# Designing a minibinder against ribosome-binding factor A

A tyrosine projects from a helix of bacterial ribosome-binding factor A, and both contacting helices of our starting minibinder meet at its ring. From there the site extends over neighbouring helices, strands and an acidic loop.

Target sequence: MPTKNHGRMAQDMKRELIAIIGEMKDPRVTGGLLTVTRLDVTPDLDQAKVYISVMGREGGPEPVVKALNKASGHVRTEVSRRMHIRKAPRFVFVKDEGAAYAAHINKLLGELDIEPDSDAE

Starting binder: DEFEREERRLLRRYLRPYFALVRILRRILRDPDPSIDAIIAGLASLIRSIRRRLRAVRQLSEKFPDLKEFLLAQFENLLFKAEGELRRAREAQ

Every structure and binding change here is a model's prediction, not an observation. Each mutant carries one edit and is compared with the parent sequence, the best design up to that point.

## 1. E85R

Is binding to the target preserved, improved, or reduced following E85R?

Prediction: Improved. Glu85, in binder helix 3, lies near the target's Glu23, pairing two negative charges. Arginine only grazes Glu23, so relief of repulsion is the likely benefit. The binder's Lys81 also gains packing against target Ile18 and a hydrogen bond to the target backbone at Leu34. This mutant becomes the parent sequence.

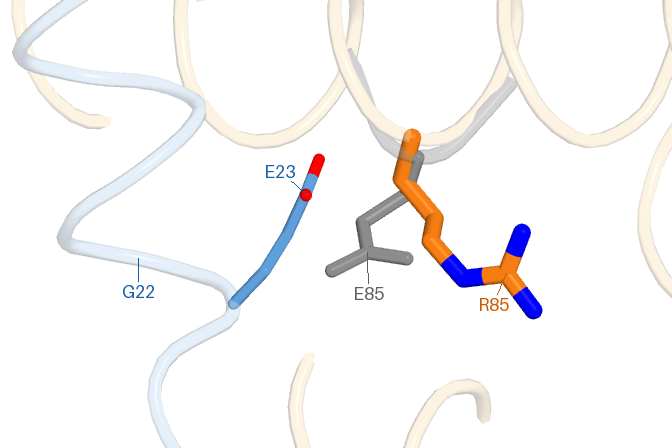
E85R beside target Gly22 and Glu23, with the old side chain gray, the new one orange and target residues blue. The close-ups each come from a single predicted structure, whose polar contacts are dashed; the text counts only contacts that most of the models share.

## 2. K81R

Is this binder improved by K81R?

Prediction: It appears not; binding worsens. Lys81, in helix 3, rests against target Ile18 and Gly22 and hydrogen-bonds to the Leu34 backbone. Arginine keeps only the Gly22 contact. The charge is unchanged, which suggests that its broad, flat tip fits poorly where lysine's small amine sits. Lys81 stays.

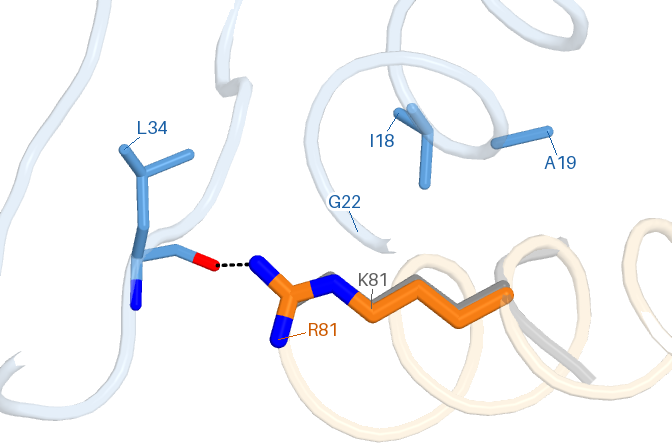
K81R with target Ile18, Ala19, Gly22 and Leu34.

## 3. E7A

What is your best estimate: does E7A strengthen, weaken or preserve binding?

Prediction: Preserves it, by this estimate. Glu7, in helix 1, hydrogen-bonds to target Tyr101 and His104, whereas alanine merely brushes target Leu108. Some packing is lost elsewhere, but the binder's Glu4 picks up a hydrogen bond to His104, perhaps compensating. With no gain, the edit is set aside.

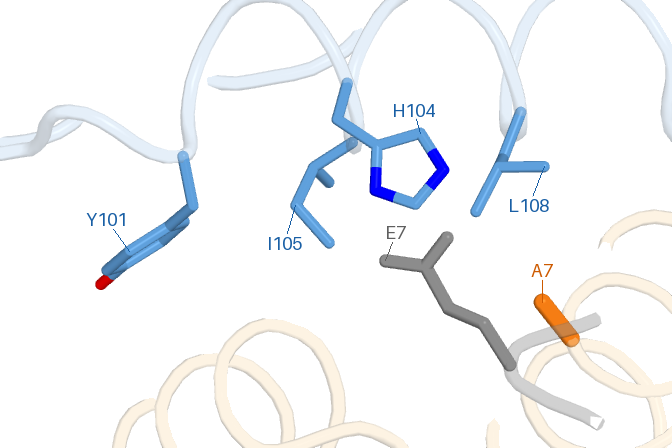
E7A with target Tyr101, His104, Ile105 and Leu108.

## 4. R88Q

Does the R88Q mutant bind less or more avidly than the parent sequence?

Prediction: About equally avidly. Arg88, late in helix 3, forms a salt bridge with target Glu23 but also approaches the positive target Arg82. Glutamine still lies against Glu23, now with a hydrogen bond. The lost attraction and the lost repulsion may cancel. Arg88 is retained.

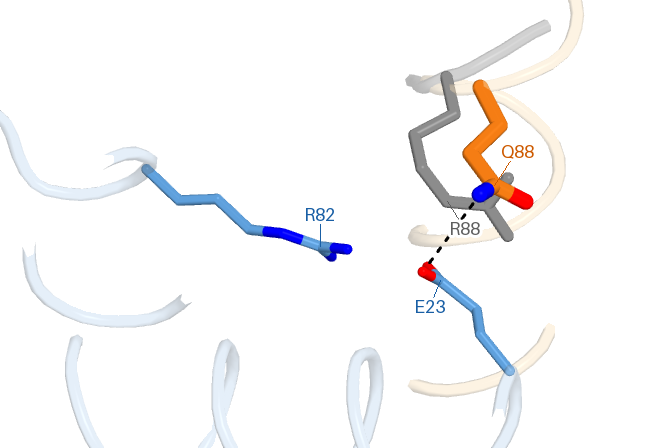
R88Q with target Glu23 and Arg82.

## 5. K81L

Does K81L preserve, improve or reduce binding?

Prediction: Greatly reduced. The model can no longer place the binder with confidence, so there are no new contacts to read. Leucine might cover target Ile18, but it cannot donate the side-chain hydrogen bond that helix 3's lysine gives the Leu34 backbone, a plausible cause. The edit is dropped.

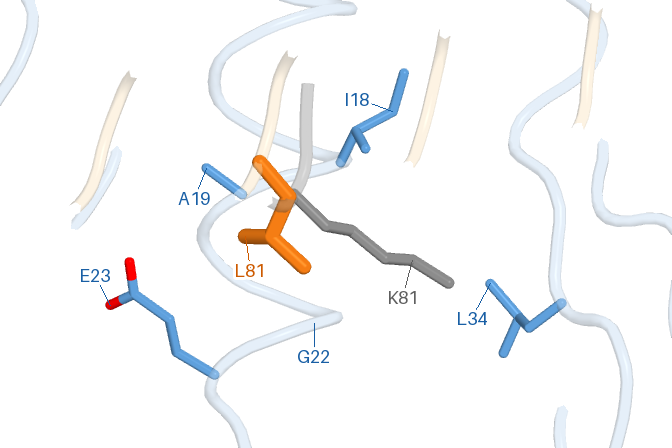
K81L with target Ile18, Gly22 and Leu34.

## 6. F19H

Does F19H improve this binder?

Prediction: It appears not; binding worsens sharply. Phe19, in helix 1, nestles among target Leu33, Leu109, Ile114, Glu115 and Pro116. Histidine holds on to Ile114 alone. A smaller, more polar ring probably serves this largely hydrophobic pocket poorly. Phe19 stays.

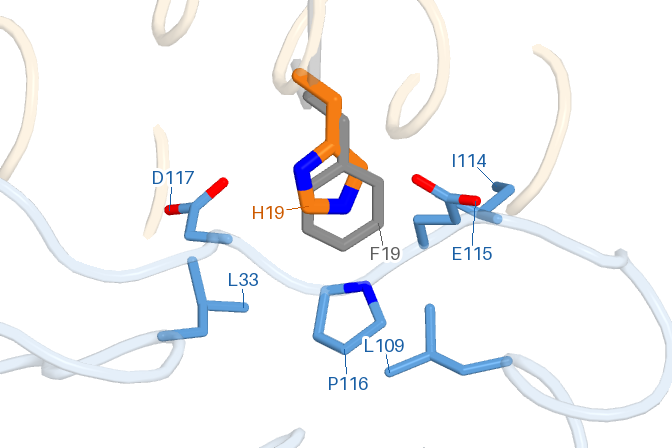
F19H with target Leu33, Leu109, Ile114, Glu115 and Pro116.

## 7. R8K

Would you estimate that R8K strengthens, weakens or preserves binding?

Prediction: Weakens, by this estimate. Arg8, in helix 1, pairs with target Glu111 and leans on Leu112. Lysine does both and adds Leu108, so local contacts do not explain the decline. Farther away, the binder's Phe19 and Phe70 lose some packing and its Glu76 loses a salt bridge, which may reflect a shifted pose. Arg8 is kept.

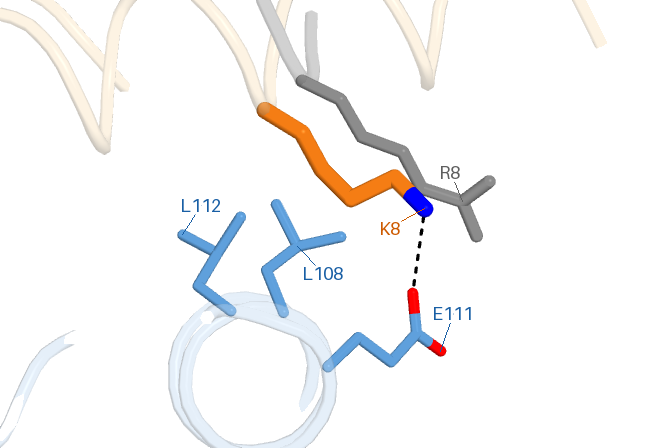
R8K with target Leu108, Glu111 and Leu112.

## 8. G84A

Compared with the parent sequence, does G84A bind less or more avidly?

Prediction: Much less avidly. Gly84, in helix 3, just skims target Ala19 and Glu23. The added methyl presses on Ala19, while the binder's Lys81 loses its backbone hydrogen bond and its Glu76 parts from target Lys14. Alanine usually suits helices, but here it probably wedges two closely fitted ones apart. Gly84 remains.

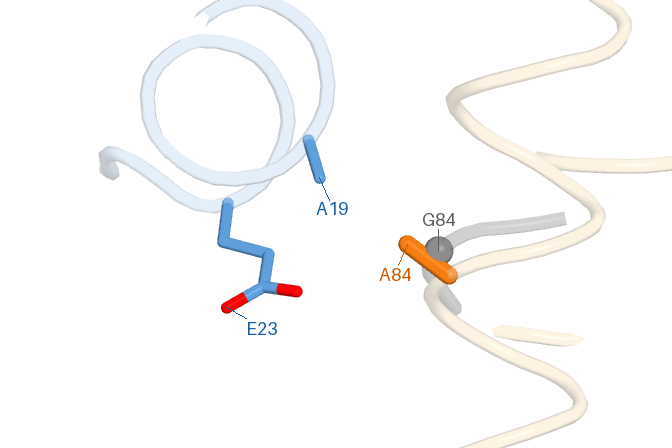
G84A with target Ala19 and Glu23.

## 9. R26K

Is binding preserved, improved, or reduced after R26K?

Prediction: Preserved. Arg26, in helix 1, lies against Asp117 in the target's acidic loop and forms a salt bridge with it. Lysine makes only glancing contact. The bridge seems dispensable, perhaps because water competes well for charges at an interface's edge. The parent sequence is unchanged.

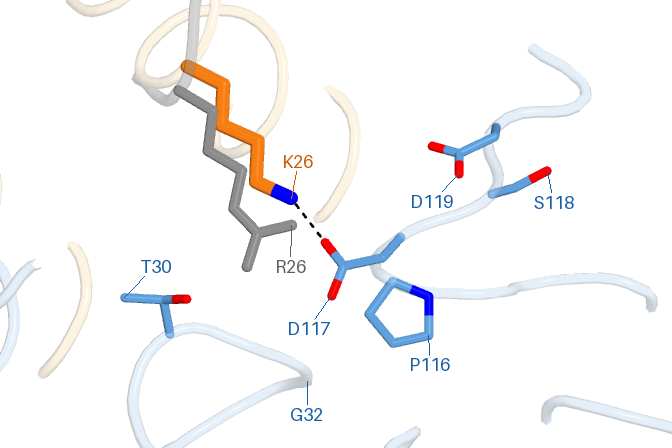
R26K with target Pro116, Asp117 and Asp119.

## 10. F19R

Is the binder improved by F19R?

Prediction: It appears not; binding worsens greatly. A positive charge on helix 1 might seem to suit the nearby acidic loop, yet arginine forms no salt bridge there. Like histidine, it keeps only target Ile114 from phenylalanine's contacts. Both results point to a pocket that prefers hydrophobic bulk. The edit is discarded.

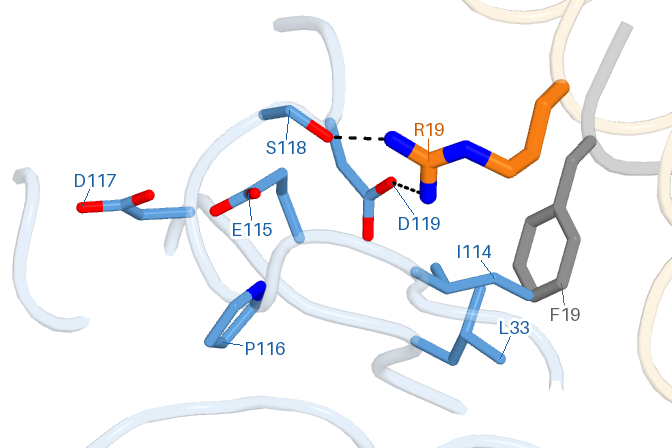
F19R with target Leu33, Ile114, Glu115, Pro116 and Asp117.

## 11. E76D

By your best estimate, does E76D strengthen, weaken or preserve binding?

Prediction: Weakens, by this estimate. Glu76, in helix 3, forms a salt bridge with target Lys14. Aspartate carries the same charge on a chain one carbon shorter and makes no lasting contact, so reach appears to matter. The binder's Phe19 and Lys81 also lose some packing. Glu76 stays.

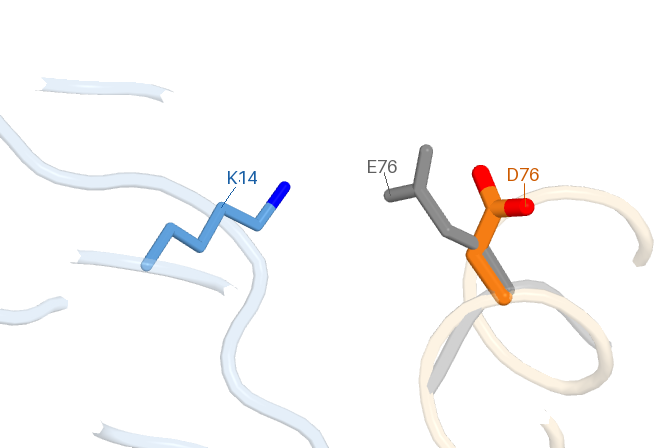
E76D with target Lys14.

## 12. E4D

Does the E4D mutant bind less or more avidly than the parent sequence?

Prediction: More avidly. Neither acid at this position, near the start of helix 1, touches the target consistently. Elsewhere, the binder's Lys81 leaves target Gly22, while its Arg85 hydrogen-bonds to that backbone and settles against target Glu23. That hydrogen bond also appears in mutants that fare no better, so the contacts leave the gain unexplained. E4D joins E85R in the parent sequence.

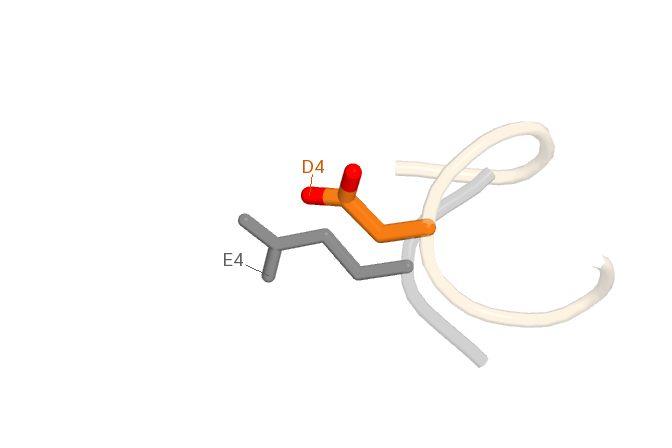
E4D, with no target residue close enough to be drawn.

## 13. N77Q

Following N77Q, is binding preserved, improved, or reduced?

Prediction: Greatly reduced. Asn77, in helix 3, fits against target Ile18 and Thr35 and hydrogen-bonds to the strand backbone at Val36. With glutamine, no reliable pose emerges. The amide is the same, so the extra carbon presumably crowds the site or carries the amide past its partner. Asn77 is kept.

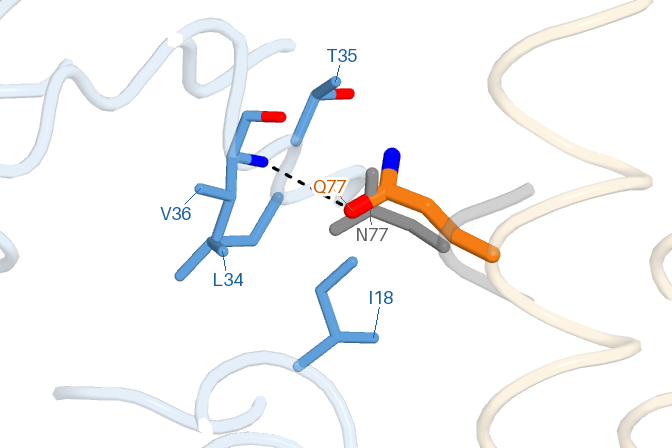
N77Q with target Ile18, Leu34, Thr35 and Val36.

## 14. R87E

Does R87E make this a better binder?

Prediction: It appears not; little changes. Arg87, late in helix 3, pairs with target Glu16, and glutamate turns that attraction into a meeting of like charges. The contacts do not explain the tolerance, though flexible surface side chains may be screened by water. The edit is not adopted.

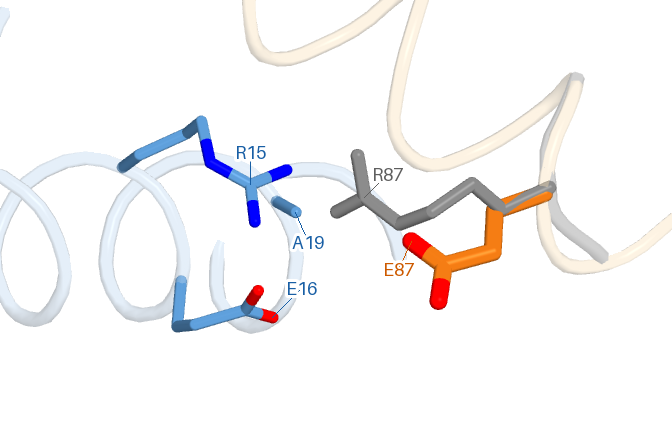
R87E with target Arg15, Glu16 and Ala19.

## 15. R23E

What would you estimate for R23E: does it strengthen, weaken or preserve binding?

Prediction: Preserves it, by this estimate. The binder's Arg23, in helix 1, only brushes target Glu115 and Asp117. Glutamate makes no stable contact, and the binder's Arg26 loses its salt bridge to Asp117. As with R26K, charge pairing with this loop seems to count for little. Arg23 remains.

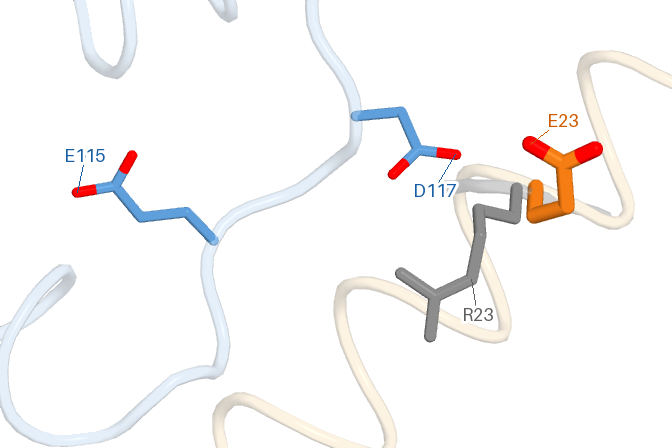
Binder edit R23E with target Glu115 and Asp117.

## 16. K81I

Will K81I bind less or more avidly than the parent sequence?

Prediction: Much less avidly. Lys81 in helix 3 still touches target Ile18 and bonds to the Leu34 backbone; with isoleucine, the binder's placement becomes uncertain. Arginine, leucine and isoleucine all fall short, suggesting that the position needs a slender chain ending in a small hydrogen-bond donor. Lys81 stays.

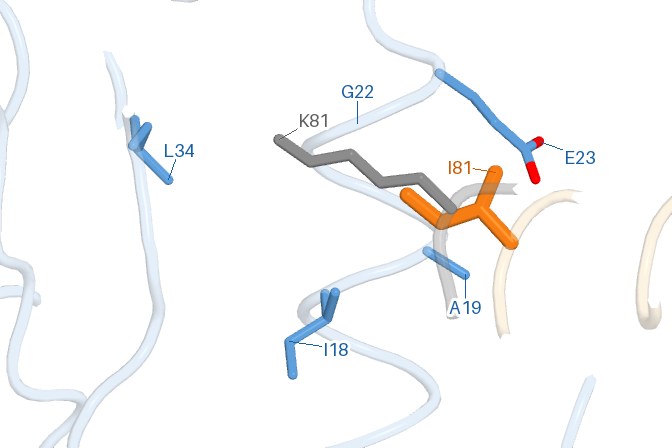
K81I with target Ile18, Gly22 and Leu34.

## 17. R12N

Is binding to the target preserved, improved, or reduced by R12N?

Prediction: Reduced. Arg12, in helix 1, rests on target Leu112, and so does asparagine. The losses lie elsewhere: binder Phe19 leaves target Met55, binder Val22 leaves target Leu33, and binder Lys81 loses its backbone hydrogen bond. The short, polar side chain may seat the helix differently. The edit is dropped.

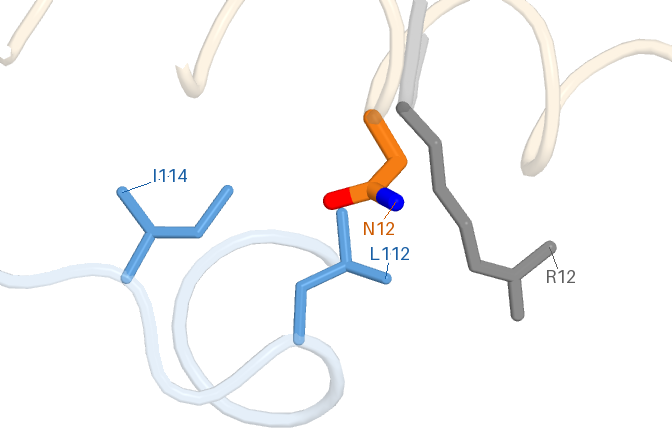
R12N with target Leu112 and Ile114.

## 18. R12H

Is this binder improved by R12H?

Prediction: It appears not; little changes. Histidine at this helix 1 position trades target Leu112 for Ile114, while the binder's Arg8 and Leu11 gain contact with target Leu108. Its ring may cover this hydrophobic patch about as well as arginine's long chain, and better than asparagine. Arg12 is retained.

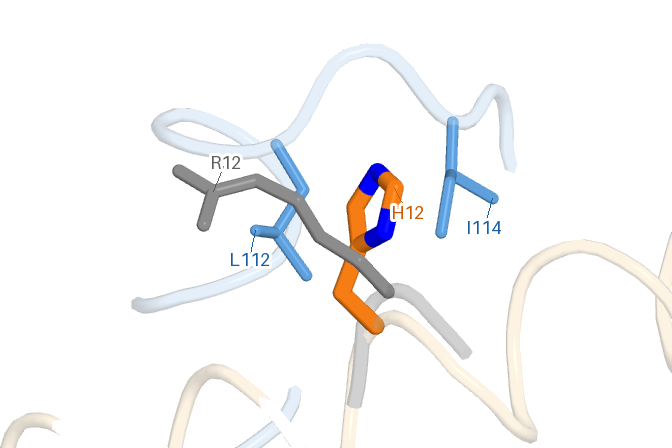
R12H with target Leu112 and Ile114.

## What the predictions favor

The best design carries E4D and E85R, and is predicted to bind far better than the starting binder, with a confidently modelled interface.

Final binder: DEFDREERRLLRRYLRPYFALVRILRRILRDPDPSIDAIIAGLASLIRSIRRRLRAVRQLSEKFPDLKEFLLAQFENLLFKAEGRLRRAREAQ

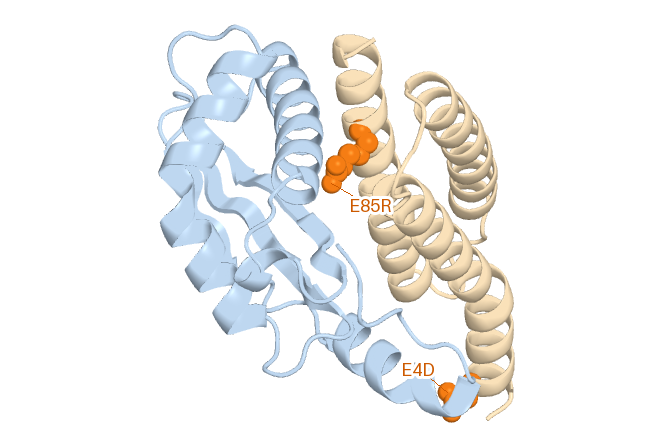
The final complex, with the target pale blue, the binder pale orange and the side chains that differ from the start as orange spheres.

On binder helix 1, the predictions favor a large hydrophobic ring at position 19, among target Leu33, Ile114 and Pro116. They prefer arginine to lysine at 8, and arginine or histidine to asparagine at 12. Aspartate is favored at 4, for reasons that remain unclear. The binder's Leu11, Leu15, Phe70 and Phe80 add hydrophobic packing, but no mutant tests them.

On helix 3, exact fit appears to matter most: Asn77 and Lys81 to hydrogen-bond with the target's strand backbone, Gly84 to leave room for target Ala19, and Glu76 to reach target Lys14. Arginine is preferred to glutamate at 85, beside target Glu23. Binder positions 7, 23, 26, 87 and 88 each tolerate the edit tried, so a modelled salt bridge or hydrogen bond is not always needed.

The predictions argue against polar side chains at binder position 19, hydrophobic ones at 81 and added bulk at 84. They also warn against assuming that a similar side chain will do at 76, 77 or 81.